# A Helical Minibinder Against a Thioredoxin-like Protein

The surface we are looking at today combines a short helical stretch, a loop near the start of the chain, and a hydrophobic patch formed by a tryptophan and a methionine. It belongs to a thioredoxin-like protein from Hymenochaetales, and a 92-residue minibinder was designed to cover it. All structures and changes in binding here were computed, not measured.

Target sequence: MFKSFLRSRPTVSIFHHPSSPQSDRALELLRSSLTAPYPPGEPNACPLEYDLEVVESSPPNPDQMQTIQSYLPKSQSLASAFVSAHPSAPSAAEQPQNPTELSDLAKKNLNAVKWPIVVDWMGGRASIGDVDGVKRMLDAIKSESGGTNC

Starting binder: DDREFRRLIRQIREAIRFLKEEEKDADRKTRRIAREFLRIFEDMLRFMERVERKFRNSKDRREIRRKDDRVFQRMKYLFYREVFELRRALNN

Predicted starting complex, target first:
């Protein structure tokens, strides 16, 4: 297997909303995974090695949304994945139909979409409004790196 | 920027090299997958090399940079998607 191609250093982006407690928890988890043993509480574990991009108060652009959508199950609609339960979110008749509409929706109304949006671009994983999903993403990054003890 | 642009070209070339090696010793199904993705990545590479030449030859670098930045971002996220699809196809 061509390991260097498949084992490029992961790049993880978090689209972070400072007013979201879940987004704060996810960001803290991501940062601590780079500076402290991961998983937490395992004394022989190493910090993870990946590049972290923090994008403040800005949704993924249409090209990013299209790629994130490709990582999600085919059965999952854009609306069910991204549109929040917030009262200001669009009604069923006004749901975004494509990545461009979704990105525009999120720009116009940050409360209309779920936060955080966390993406492992090389690994092909996305976690949307789901801190436990971020933990699973980090577990996958650890597993794919060969898991060396410190 | 130029560093990120060169990194993407290098990654596309590495994917092409990987697929050419996979094609040599593969069964029929894997060879077909490798050929399809080779076509995709070679098209991407030719496009990126064309953009690089335009940047080198242009006298108005400010306007070219804005247009090339947008195109570069689109190609980058398209490449990520195709790498994911390749991995999925090879694991079936």
């Amino acid at each position: 297997m061509f390991k260097s191609f498949l084992r490029s250093r992961p790049t993880v982006s978090i689209f972070h909303h400072p007013s979201s407690p879940q987004s704060d928890r996810a960001l803290e988890l991501l940062r601590s995974s780079l500076t402290a043993p991961y998983p937490p509480g395992e004394p022989n574990a190493c910090p993870l090695e990946y590049d972290l991009e923090v994008v403040e108060s800005s949704p993924p652009n249409p090209d990013q949304m299209q790629t994130i959508q490709s990582y999600l199950p085919k059965s999952q609609s854009l609306a069910s994945a991204f549109v929040s339960a917030h009262p200001s979110a669009p009604s069923a008749a006004e749901q975004p139909q494509n990545p461009t509409e979704l990105s525009d929706l999120a720009k116009k109304n940050l409360n209309a979409v779920k936060w955080p949006i966390v993406v492992d671009w090389m690994g092909g994983r996305a976690s949307i409004g789901d801190v436990d999903g971020v933990k699973r993403m980090l577990d996958a990054i650890k597993s794919e790196s060969g898991g060396t003890n410190c | 920027d130029d560093r990120e642009f060169r990194r993407l070209i290098r990654q596309i070339r590495e994917a092409i090299r990987f697929l050419k090696e996979e094609e040599k010793d593969a069964d029929r199904k894997t060879r077909r997958i490798a050929r399809e993705f080779l076509r995709i990545f070679e098209d991407m590479l030719r496009f990126m090399e064309r953009v690089e030449r335009k940047f080198r030859n242009s006298k108005d670098r400010r306007e070219i940079r804005r247009k090339d930045d947008r195109v570069f971002q689109r190609m980058k996220y398209l490449f990520y998607r195709e790498v994911f699809e390749l991995r999925r196809a090879l694991n079936n």

At the outset, the binder's third helix lay along the target's helical stretch, from Asp63 to Tyr71, and across its Trp121 and Met122. The binder's first helix met the target's loop around Phe5. Each mutant was built on the best design so far and compared with it.

## The binder's third helix and the target's helical stretch

We began with Y77T, which was predicted to impair binding severely. The binder's Tyr77 had rested against the target's Asp63, Gln64 and Trp121, with a hydrogen bond to Gln64 and a backbone hydrogen bond with Thr67. Threonine kept only the packing on Gln64, and the binder shifted. It was probably too short to span this site, and we kept tyrosine.

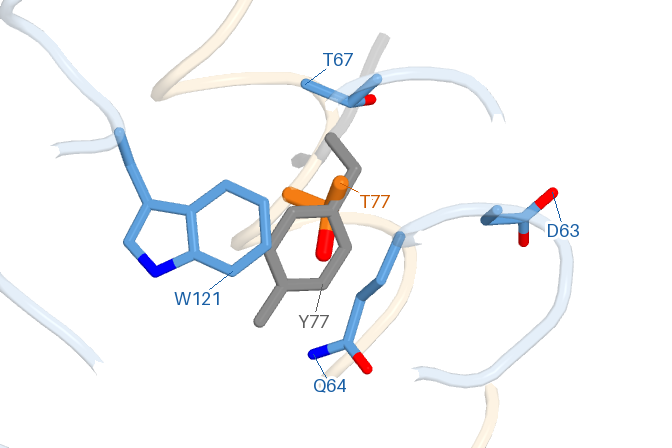
Y77T beside target Asp63, Gln64, Thr67 and Trp121, with the old side chain gray, the new one orange and target residues blue. Dashes in these pictures mark polar contacts in a single prediction; some don't hold up in repeat predictions, and the text doesn't count them.

The combination A15W, F18I, Y80L and R81I was computed to be highly unfavorable. The binder's Ala15 and Phe18 had covered the target's Phe5, its Tyr80 had covered Trp121 and Met122, and its Arg81 had lain along Gln66, Thr67 and Ser70. The mutant could not be placed reliably, and no single substitution could be blamed.

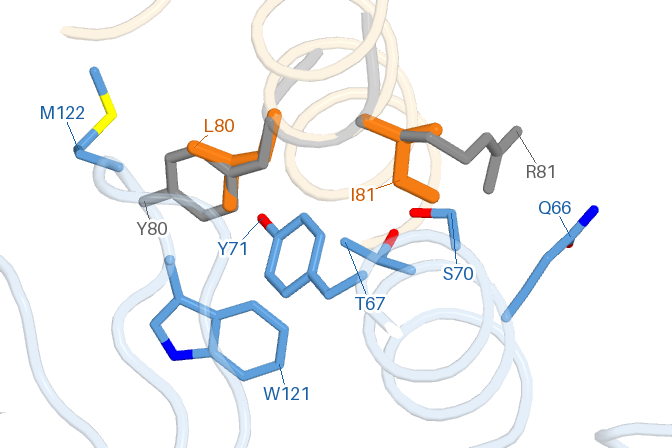
Y80L and R81I overlaid on the earlier pose, near target Gln66, Thr67, Ser70, Tyr71, Trp121 and Met122.

R74H was predicted to improve binding. The binder's arginine had formed a salt bridge with the target's Asp63, whereas histidine hydrogen-bonded to that residue and still packed against it. The binder's Arg81 also gained a hydrogen bond to the target's Thr67. A compact, less flexible partner may suit this aspartate better than a long charged one. This became the best design so far.

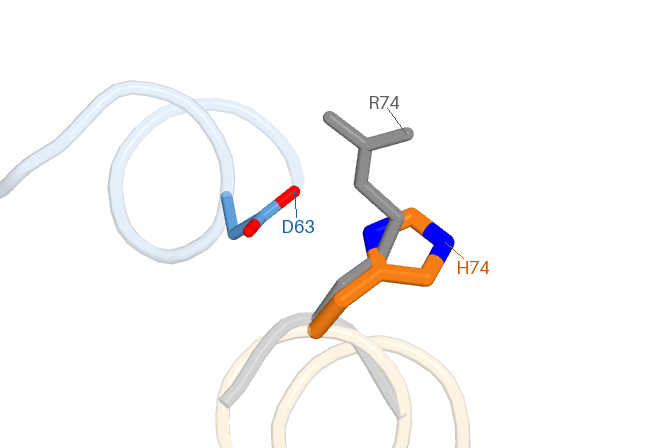
R74H next to the target's Asp63.

## Across both contact helices

Together, E14D, A15R, F84S and N91A were predicted to be tolerated, with no real gain. The binder's Phe84 had touched the target's Ser70, Tyr71 and Gly124, and serine retained only Tyr71. Binder position 14 lost its hydrogen bond to the backbone of the target's Arg7, while binder Arg15 and Arg88 gained bonds to the target's backbone at Phe5 and Ser70, respectively. Gains may have offset losses, and none of these substitutions was kept.

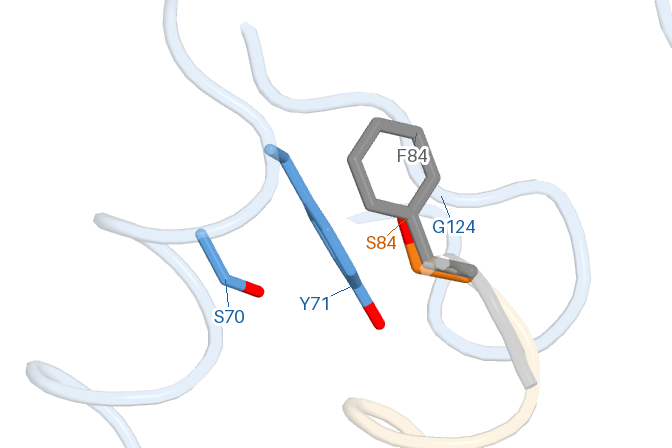
F84S with target Ser70, Tyr71 and Gly124.

For A15V, Y77F, F84H and R87A, the prediction was a large loss of binding. No dependable pose emerged. Phenylalanine lacks the hydroxyl of the binder's Tyr77, and alanine could not supply the hydrogen bond from binder Arg87 to the backbone of the target's Met122. Either might have mattered, as might the other substitutions.

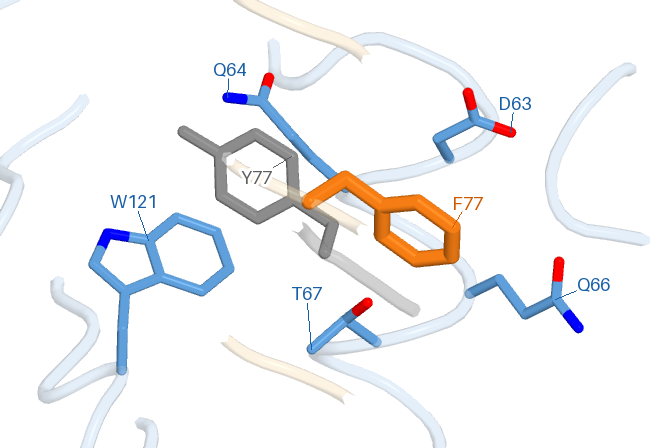
Y77F near target Asp63, Gln64, Gln66, Thr67 and Trp121.

E14K, A15Q, L86K and N91D were likewise computed to be strongly unfavorable, leaving the binder's position uncertain. Its Ala15 and Leu86 had both packed on the target's Phe5. Polar replacements beside that ring, or a lysine facing the target's positive Arg7, were possible causes.

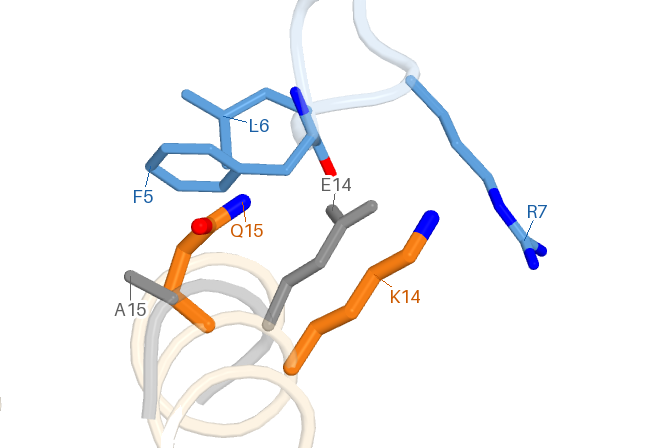
A15Q and E14K overlaid on the earlier pose, by target Phe5, Leu6 and Arg7.

Next came E14S, H74L, Y77T and E85G, predicted to be very damaging. No convincing complex was found. Y77T had already been costly alone, and leucine could not replace the hydrogen bond from the binder's His74 to the target's Asp63. Glycine may also have loosened the helix.

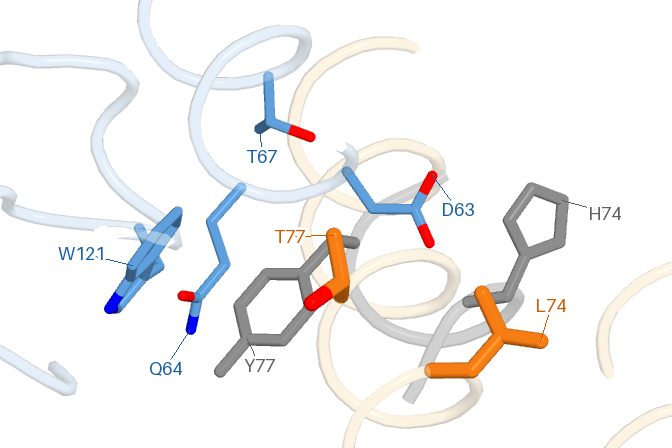
Y77T and H74L with target Asp63, Gln64, Thr67 and Trp121.

## The margins of the interface

R70K left predicted binding essentially unchanged. Neither side chain at this binder position made lasting contact with the target, and the positive charge was preserved. We stayed with arginine.

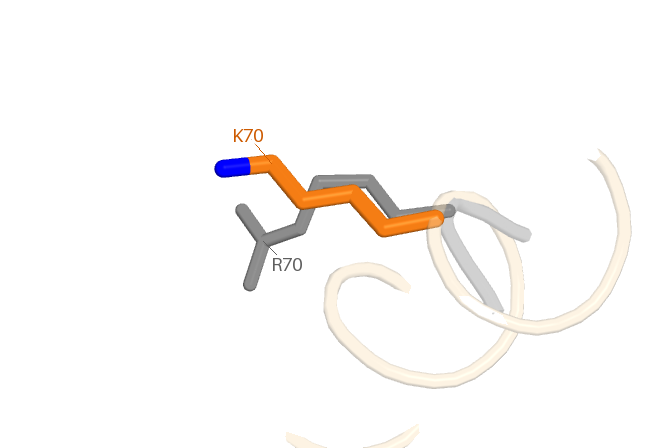
R70K, with no target residue near enough to draw.

E14Q was predicted to be tolerated. The binder's glutamate had hydrogen-bonded to the backbone of the target's Arg7, while glutamine merely brushed Phe5, Leu6 and Arg7. That bond apparently contributed little, and the substitution was not adopted.

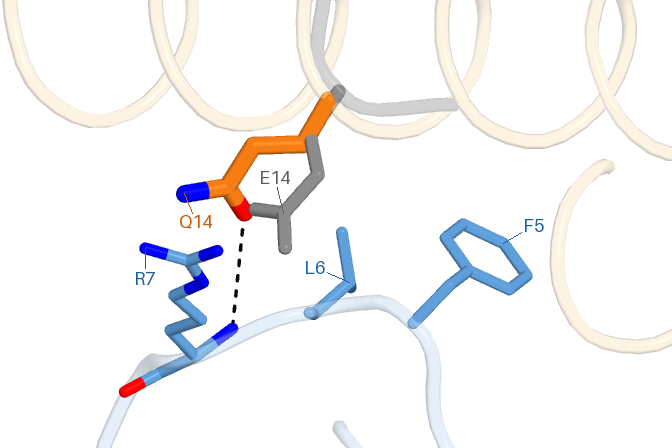
E14Q beside target Phe5, Leu6 and Arg7.

M75Q was computed to be neutral and was also left behind. Neither residue engaged the target steadily. Elsewhere, the binder's Glu14 lost its hydrogen bond, and its Phe79 and Val83 came away from the target's Leu6 and Phe5, suggesting that these loop contacts were dispensable.

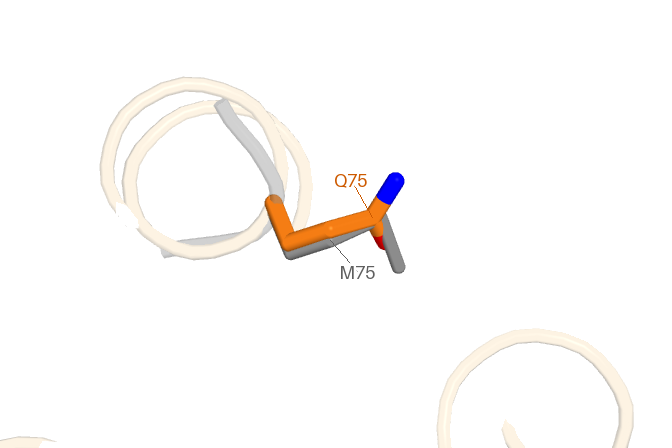
M75Q, with no target residue within drawing range.

## The binder's first helix and the target's loop

The set L8I, Q11L, E21W and K29R was predicted to be advantageous. The binder's Gln11 had hydrogen-bonded to the target's Ser8. Leucine instead packed against both Ser8 and Met122, and the binder's Arg7 took up a hydrogen bond to Ser8. The other substituted positions had no sustained contact with the target. Nonpolar packing on methionine was a plausible explanation, although Q11L was never tried alone. All four substitutions entered the best design so far.

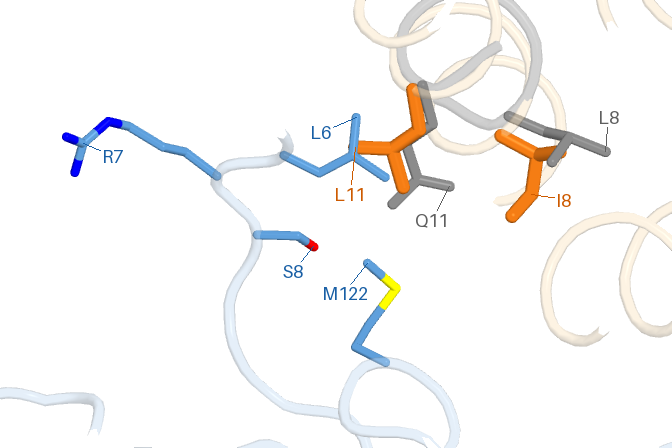
Q11L and L8I near target Leu6, Arg7, Ser8 and Met122.

With R7H, Y77T, R81T and R88D, binding was predicted to be greatly impaired, and no pose could be trusted. The binder's Arg7 had bonded to the target's Ser8 and Thr11, and its Arg81 had lined the target's helix. R88D removed a positive charge near the target's Lys74, but any benefit was hidden in a mutant that also lacked Tyr77.

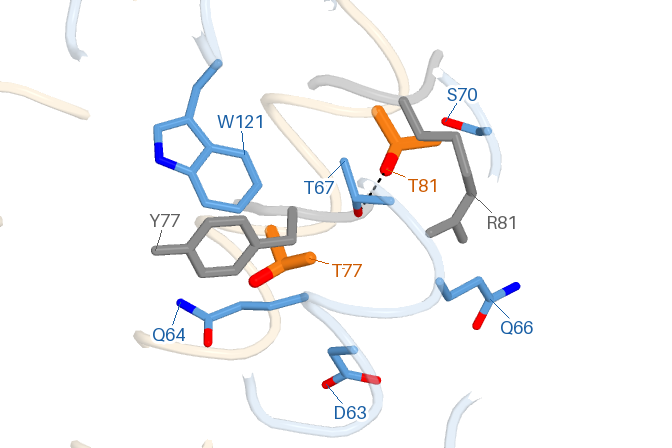
Y77T and R81T with target Asp63, Gln64, Gln66, Thr67, Ser70 and Trp121.

R10Y, F18G, Y77L and L90Q were computed to be very unfavorable as a group. The binder's Leu77 packed on the target's Asp63, Gln64, Thr67 and Trp121 but lacked tyrosine's hydrogen bonds, and glycine at binder position 18 no longer reached the target's Phe5. The binder moved, and its Arg7 left the target's Ser8 and Thr11 for a salt bridge with Asp51. Packing at position 77 seemed insufficient to hold this mutant in place.

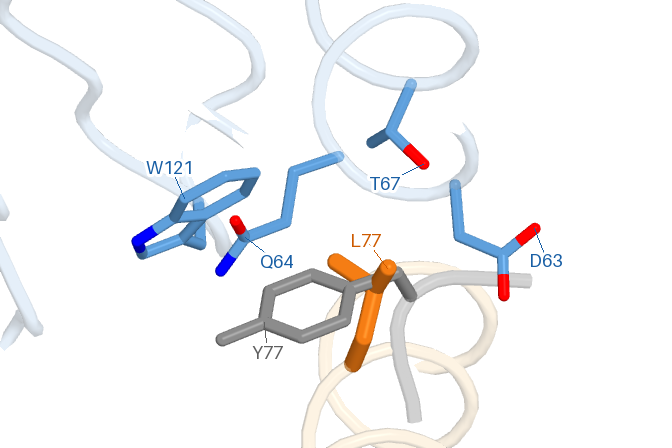
Y77L against target Asp63, Gln64, Thr67 and Trp121.

We then tried R10M, L11Y, L86A and N91I, which were predicted to impair binding. The binder's Tyr11 still packed on the target's Ser8 and Met122, but Ala86 lost touch with the target's Phe5. The binder's Arg7 also lost its hydrogen bonds, although its Glu14 gained one to the target's Ser8. Either loss could have contributed, and we kept the previous design.

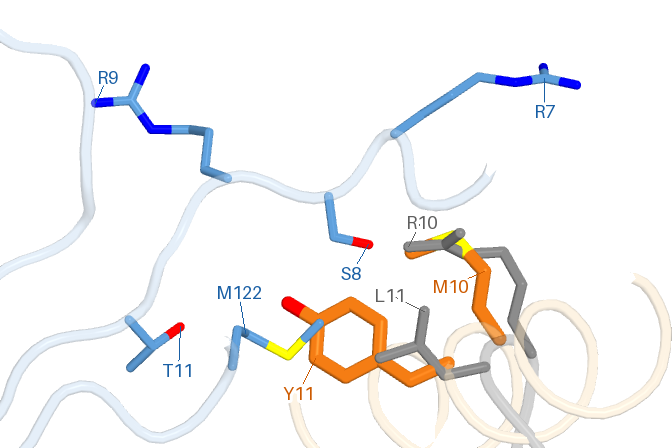
L11Y and R10M by target Arg7, Ser8, Arg9, Thr11 and Met122.

## The third helix and its tail

N92Q made no appreciable difference to predicted binding. This terminal binder residue stayed clear of the target in both forms. A new hydrogen bond from the binder's Arg87 to the target's Ser4 brought no evident benefit, so asparagine remained.

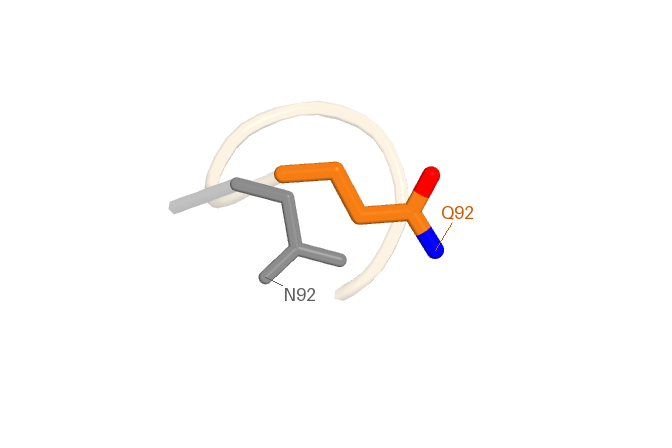
N92Q, with no target residue close enough to show.

Q73V, H74N, Y77T and L86W were predicted to be severely damaging. The binder's Asn74 hydrogen-bonded to the target's Asn61 and Asp63, and its Val73 and Trp86 packed on the target's Gln64 and Leu6, respectively. However, Tyr77's hydrogen bonds were gone, the binder shifted, and its Arg7 and Leu11 left the target's Ser8. The new contacts apparently could not compensate.

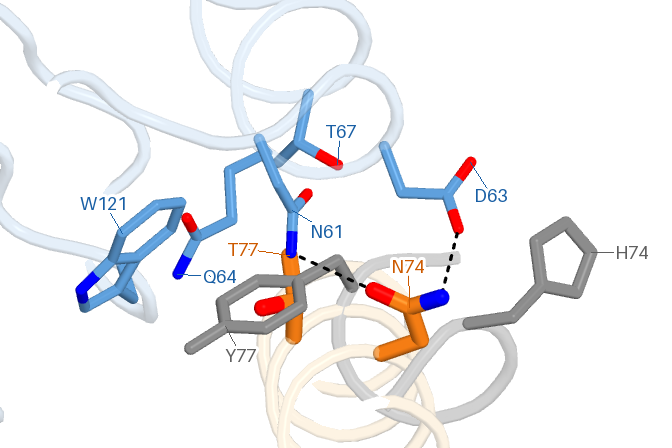
Y77T and H74N with target Asn61, Asp63, Gln64, Thr67 and Trp121.

On its own, Y80V was computed to be highly unfavorable. The binder's Tyr80 had covered the target's Trp121 and Met122, and with valine no reliable pose remained. A short, branched side chain probably could not replace the ring's broad contact.

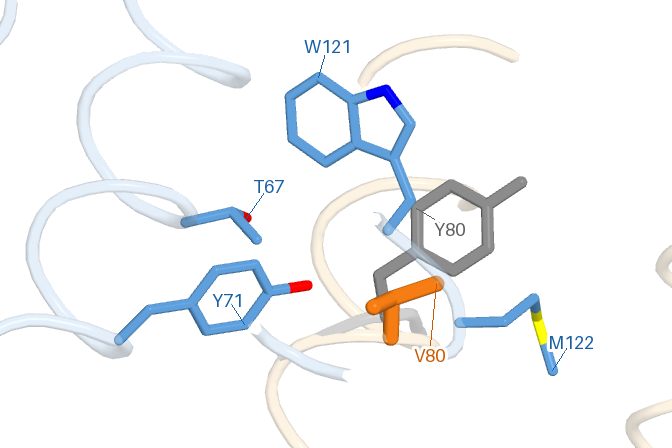
Y80V overlaid on the earlier pose, near target Thr67, Tyr71, Trp121 and Met122.

## What this surface asks of a binder

The best design overall carried L8I, Q11L, E21W, K29R and R74H. It was predicted to bind far better than the starting design, with a confidently modelled interface.

Final binder: DDREFRRIIRLIREAIRFLKWEEKDADRRTRRIAREFLRIFEDMLRFMERVERKFRNSKDRREIRRKDDRVFQHMKYLFYREVFELRRALNN

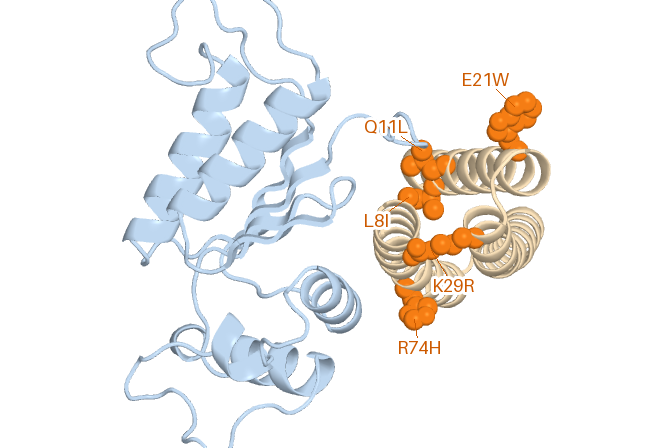
The whole final complex, with the target pale blue, the binder pale orange and side chains that differ from the start as orange spheres.

The predictions favored tyrosine at binder positions 77 and 80, the first packing and hydrogen-bonding around the target's Gln64, the second covering its Trp121 and Met122. At binder position 74, they preferred histidine to arginine opposite the target's Asp63.

With less certainty, since these positions changed only in groups, they favored the binder's Leu11 against the target's Met122, its Arg7 bonding to Ser8 and Thr11, its Arg81 along the target's helix, and its hydrophobic Phe18 and Leu86 on Phe5. Binder positions 14, 70, 75 and 92 allowed some variation, as did 84 in one combination. Above all, the predictions argued against replacing either central tyrosine with a small side chain, or giving up these anchors for scattered new contacts.